# Minibinder variants against a TF-B3 domain-containing protein

The target is a TF-B3 domain-containing protein from Malvaceae.

Target sequence: MTEIFKVVLDKIKKEKLRFHHNGGALPRGSNDLPVRNENGRSWKFNCKIEGGNCFSISGPEWRSFAKSKVNAMVTLYWEEDEHVYTIRVRN

Starting binder: SLLAEVKEIIRELFQQLNSSKGEFRTKVKAGPKKHAKNRKELRAEIKPTKEQIKEQKARLDRVAAEERRNHHHN

The two are predicted to dock like this:
């Protein structure tokens, strides 16, 4: 299980999140990134490479997910064995 | 424990603050003509993070006080 990002969300990041990742777990083009939580709920986030190892997550499903998570710590993982991205929230 | 969780959130907030300042320093090095604009952008970027640190420190005090009350009753 590879940690892609860990972030405390705010009013800016809930609209668009920029982060660095150099581990190769993210696609290099623009993609709808399918993400699942521990309860089996899923979202498709817009994920773009913005240059070098800088990526962004955005889109209507990101905004919907992130709207209620301001001040929460959000962690995205790549689960190699299951070939799935999983997202965790800690308040 | 809840105390440890709040401390972890505070640590992450300081890391976010430092990352934003590091990006600003890189931009200033590359283009000094835009110092005022870049400084304004940094302040706007870090303002919510600074507010969150203040809030989480207040939360930490409340959690610590609750922990003391529980130990006092034992």
């Amino acid at each position: 299980m590879t940690e892609i990002f860990k972030v405390v969300l705010d009013k800016i990041k809930k609209e668009k999140l920029r982060f660095h990742h150099n581990g190769g777990a993210l696609p290099r083009g623009s993609n709808d990134l399918p993400v699942r939580n521990e309860n089996g709920r899923s979202w498709k986030f817009n994920c773009k490479i913005e240059g070098g190892n800088c990526f962004s997550i955005s889109g209507p499903e990101w905004r919907s997910f992130a709207k209620s998570k301001v001040n929460a710590m959000v962690t995205l993982y790549w689960e190699e064995d299951e070939h799935v991205y999983t997202i965790r929230v800690r308040n | 424990s809840l105390l440890a969780e709040v401390k972890e959130i505070i640590r992450e907030l300081f890391q976010q603050l430092n990352s934003s300042k590091g990006e600003f320093r890189t931009k200033v090095k590359a283009g000094p003509k835009k110092h005022a604009k870049n400084r304004k952008e940094l302040r706007a970027e870090i303002k919510p993070t600074k507010e969150q640190i203040k809030e989480q420190k207040a939360r930490l005090d409340r959690v610590a006080a609750e922990e003391r009350r529980n130990h006092h009753h034992n």

All structures and changes in binding described here are computed, not measured.

## Design 1: L13->I

L13, on the binder's first helix, rests against target V8. The L13->I variant's predicted affinity is far lower than that of the starting binder, which stays the best design so far. The variant cannot be placed reliably on the target. Isoleucine branches closer to the backbone than leucine, which may spoil the fit.

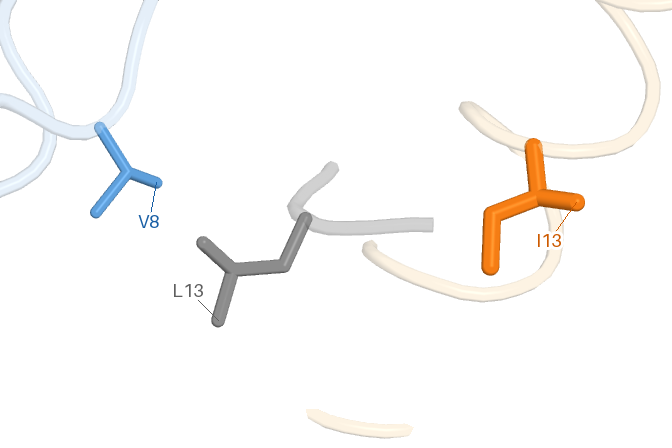
L13->I overlaid on the earlier pose near target V8, with the old side chain gray, the new one orange and the target blue. In every panel, a dashed line is a polar contact in that particular model; the description keeps to bonds found in a majority of the models.

## Design 2: P48->I

Binder P48, on the second helix, touches target D10. Following P48->I, the modelled complex is more stable, and the substitution is carried forward. I48 reaches target D10, K11 and I12, while binder I9 gains contact with target V8. Isoleucine probably buries more surface, and removing proline may also steady the helix.

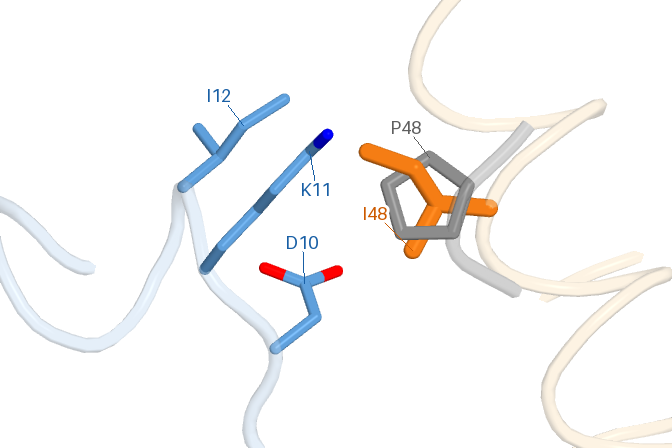
P48->I beside target D10, K11 and I12.

## Design 3: L13->W

Tryptophan replaces the binder leucine that contacts target V8. With L13->W, the binder is predicted to bind far less tightly, so leucine stays. No dependable binding arrangement emerges. Since both isoleucine and tryptophan fare badly, shape seems to matter here beyond simple hydrophobicity.

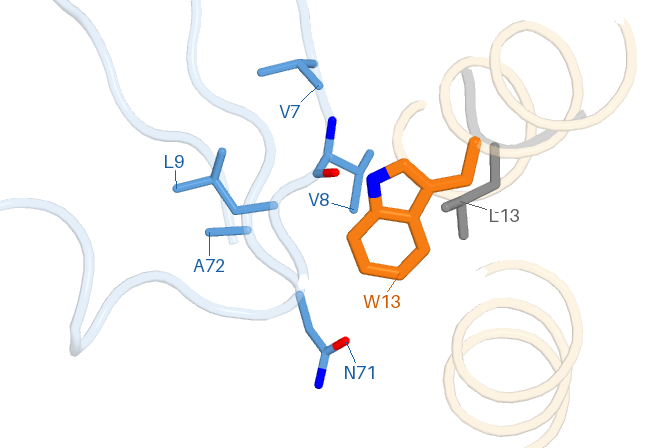
L13->W overlaid on the earlier pose, with target V7, V8, L9, N71 and A72.

## Design 4: E45->D

Binder E45, on the second helix, only grazes target I12 and K13. E45->D is expected to render the binder far less potent at binding than the best design so far, and is dropped. The variant's placement is uncertain, and such light contacts do not explain the loss. Aspartate's weaker tendency to form helices may contribute.

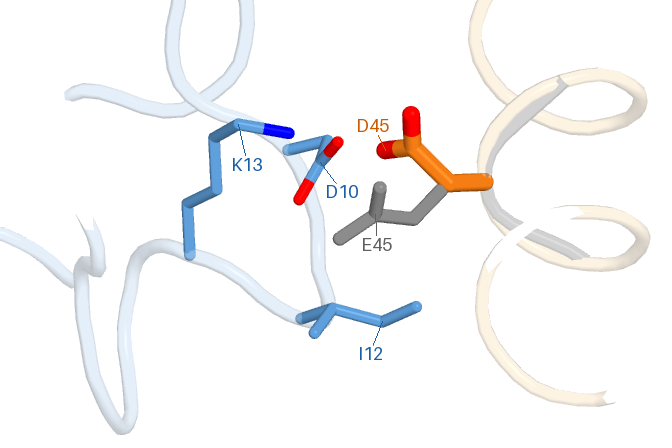
E45->D overlaid on the earlier pose, with target D10, I12 and K13.

## Design 5: Q16->W

Binder Q16, on the first helix, lies against target V7 and V8 and hydrogen-bonds to the V8 backbone. The Q16->W variant's computed affinity is far below that of the best design so far, so glutamine stays. No reliable complex is predicted. The rigid indole probably cannot reproduce the amide's hydrogen bond in the space available.

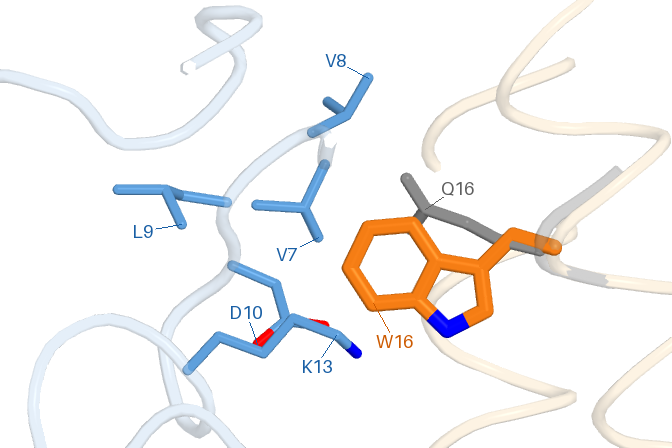
Q16->W overlaid on the earlier pose, with target V7 through D10 and K13.

## Design 6: Q16->D

Aspartate replaces the same binder glutamine, the hydrogen-bond partner of target V8. Following Q16->D, the predicted complex is much less stable, and the substitution is discarded. The new contacts cannot be assigned. Aspartate may fall short of the backbone while bringing charge against two valines, suggesting a need for both glutamine's length and its amide.

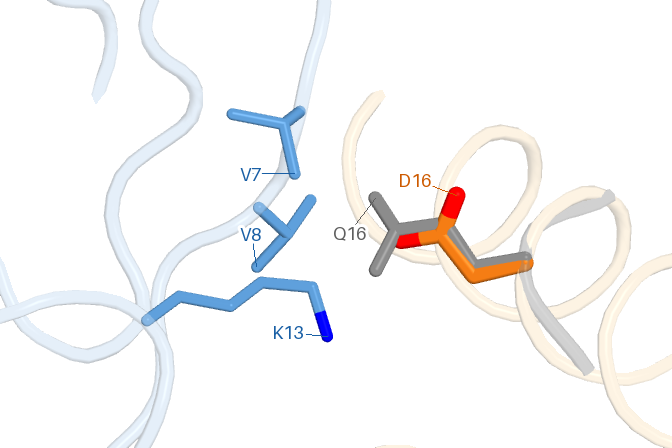
Q16->D overlaid on the earlier pose, with target V7, V8 and K13.

## Design 7: D61->A

Binder D61, on the second helix, makes no consistent contact with the target. With D61->A, the binder is predicted to bind about as tightly, and D61 is retained. Alanine makes no lasting contact either, which probably explains why losing the charge matters little.

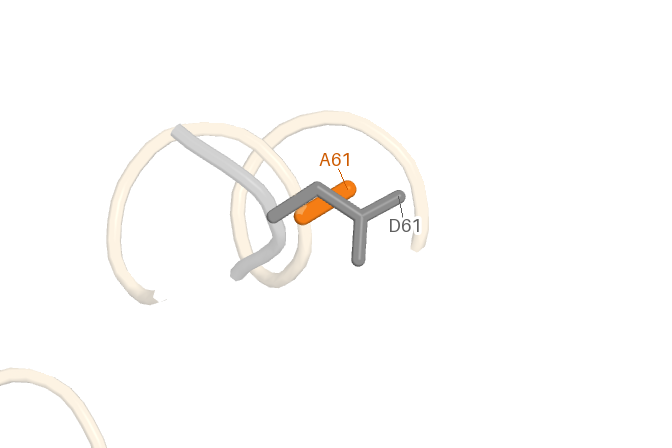
D61->A, with no target residue close enough to show.

## Design 8: R59->Y

Binder R59, on the second helix, hydrogen-bonds to the backbone of target N91. R59->Y is predicted to make the binder far less potent at binding, so arginine stays. The variant has no well-defined position on the target. Tyrosine's stiff ring may be unable to put a donor where flexible arginine does.

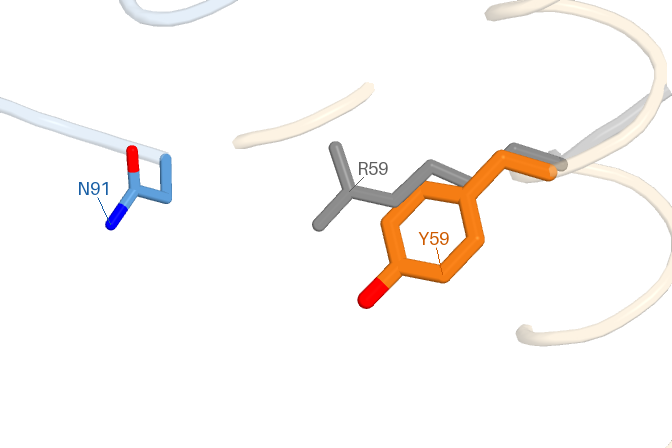
R59->Y overlaid on the earlier pose near target N91.

## Design 9: R59->E

This substitution reverses the charge of the binder arginine that reaches target N91. The R59->E variant's predicted affinity is far lower than that of the best design so far, which stands. Its binding geometry is unresolved. Glutamate cannot replace arginine as a donor, and because N91 ends the target chain shown, the terminal carboxylate might repel it.

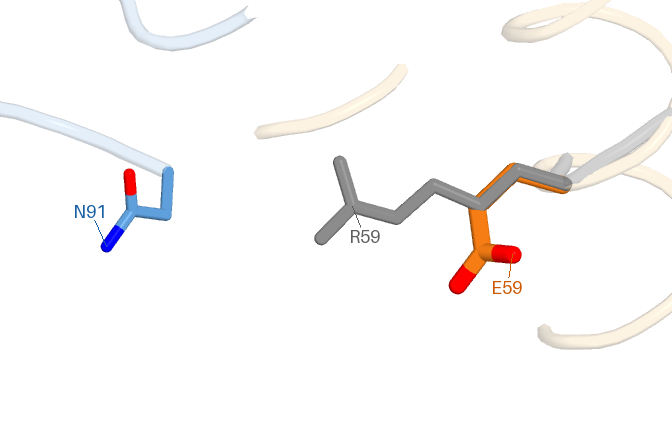
R59->E overlaid on the earlier pose near target N91.

## Design 10: Q52->F

Binder Q52, on the second helix, hydrogen-bonds to target N71 and the backbone of target L9. Following Q52->F, the modelled complex is far less stable, so glutamine is kept. F52 touches target V8 and N71 but makes neither bond. Binder E45 gains contact with target I12, yet binder I9, I48 and R59 lose their links to target V8, K11 and N91, respectively. The ring seems both to remove a polar anchor and to shift the interface.

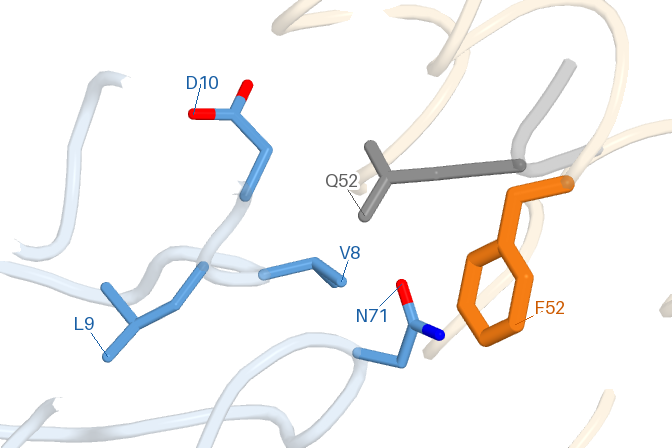
Q52->F among target V8, L9, D10 and N71.

## Design 11: A36->E

Binder A36, on the second helix, has no regular partner on the target. With A36->E, the binder is expected to bind about as tightly, and alanine stays. Glutamate also finds no steady partner, so its charge probably faces solvent.

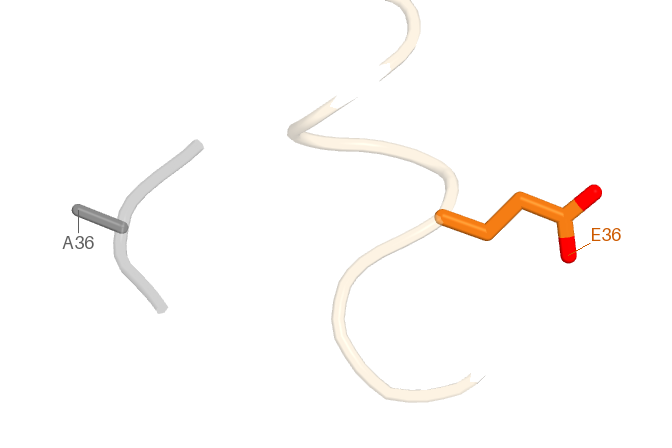
A36->E, with the old binder overlaid on the new pose and no target residue nearby.

## Design 12: I9->M

Binder I9, on the first helix, contacts target V8 and N91. I9->M is predicted to leave the binder about equally potent at binding, and is not adopted. M9 touches target V8 and M73, apparently trading one contact for another of similar value.

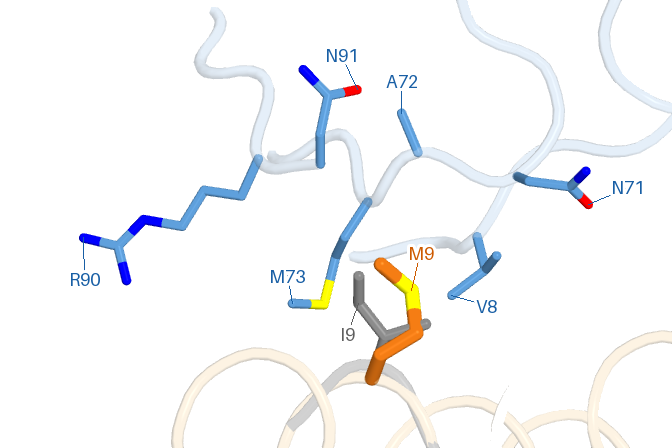
I9->M with target V8, N71, A72, M73, R90 and N91.

## Design 13: R59->H

Histidine replaces the binder arginine bonded to the target N91 backbone. The R59->H variant's computed affinity is far below that of the best design so far, so R59 remains. No trustworthy placement is found. Histidine is shorter and mostly neutral; like tyrosine and glutamate, it lacks the combination of reach and positive charge this site seems to need.

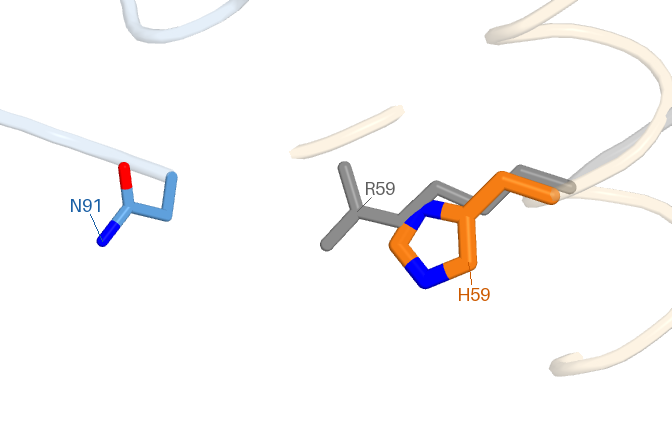
R59->H overlaid on the earlier pose near target N91.

## Design 14: E12->V

Binder E12, on the first helix, sits against target K6, V8 and M73. Following E12->V, the predicted complex is more stable, making this the best design so far. V12 contacts target K6, V7 and V8. Binder I9 shifts from target V8 to M73, binder E8 loses its salt bridge to target R90, and binder R11 nears the likewise positive target K6. Covering this largely nonpolar strand with valine instead of a charged residue plausibly outweighs those electrostatic costs.

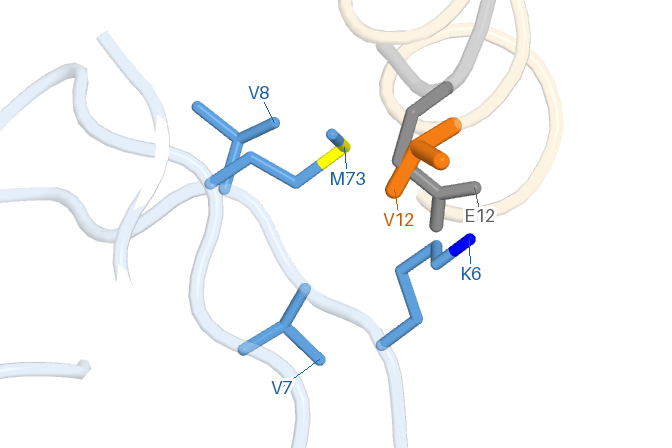
E12->V with target K6, V7, V8 and M73.

## Design 15: E5->I

Binder E5, on the first helix, just brushes target R90. With E5->I, the binder is predicted to bind about as tightly, so E5 stays. I5 lies against target R90 and N91, and binder I9 regains target V8. The added contacts bring no clear benefit, perhaps because isoleucine is an indifferent match for these polar neighbours.

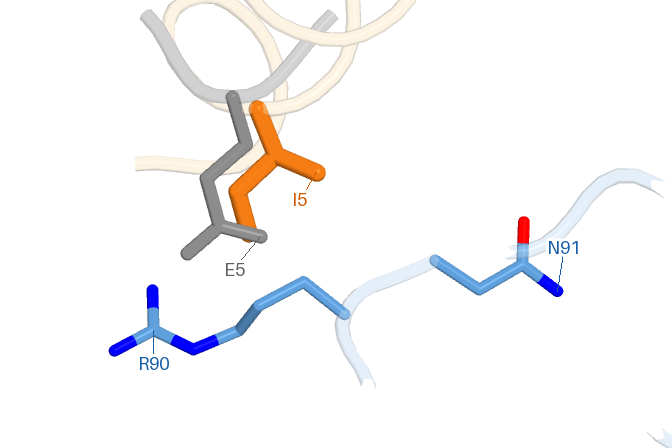
E5->I beside target R90 and N91.

## Design 16: K27->L

Binder K27, on the first helix, has no persistent target contact. K27->L is expected to leave the binder about as potent at binding as the best design so far, and is not carried forward. Leucine does not engage the target either, so it likely has nothing there to bury.

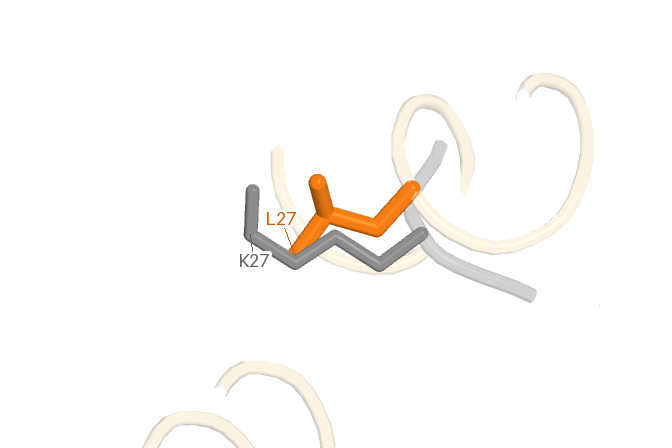
K27->L, with no target residue close enough to show.

## The final design

The overall best is design 14, which combines P48->I and E12->V. It is predicted to bind far better than the starting binder, with a confidently modelled interface.

Final sequence: SLLAEVKEIIRVLFQQLNSSKGEFRTKVKAGPKKHAKNRKELRAEIKITKEQIKEQKARLDRVAAEERRNHHHN

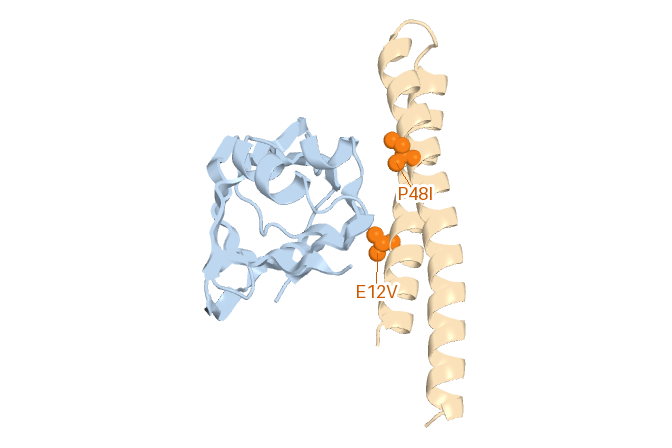
The final complex, with the target pale blue, the binder pale orange and the side chains from E12->V and P48->I as orange spheres.

## What this target wants from a binder

The predictions favor two helices covering the target from K6 to I12, with well-fitted aliphatic side chains at binder positions 12, 13 and 48: valine, leucine and isoleucine. Position 9 accepts isoleucine or methionine.

They also favor long polar side chains that reach the target backbone: binder Q16 to V8, Q52 to L9 and R59 to N91. Salt bridges from binder E8 to target K6 and binder E23 to target R18 are present, though no substitution tests them.

The changes to avoid, by these predictions, are aromatic or acidic replacements for the polar anchors, reshaping L13, and shortening E45 despite its modest contacts. The substitutions tried at binder positions 5, 27, 36 and 61 make little predicted difference.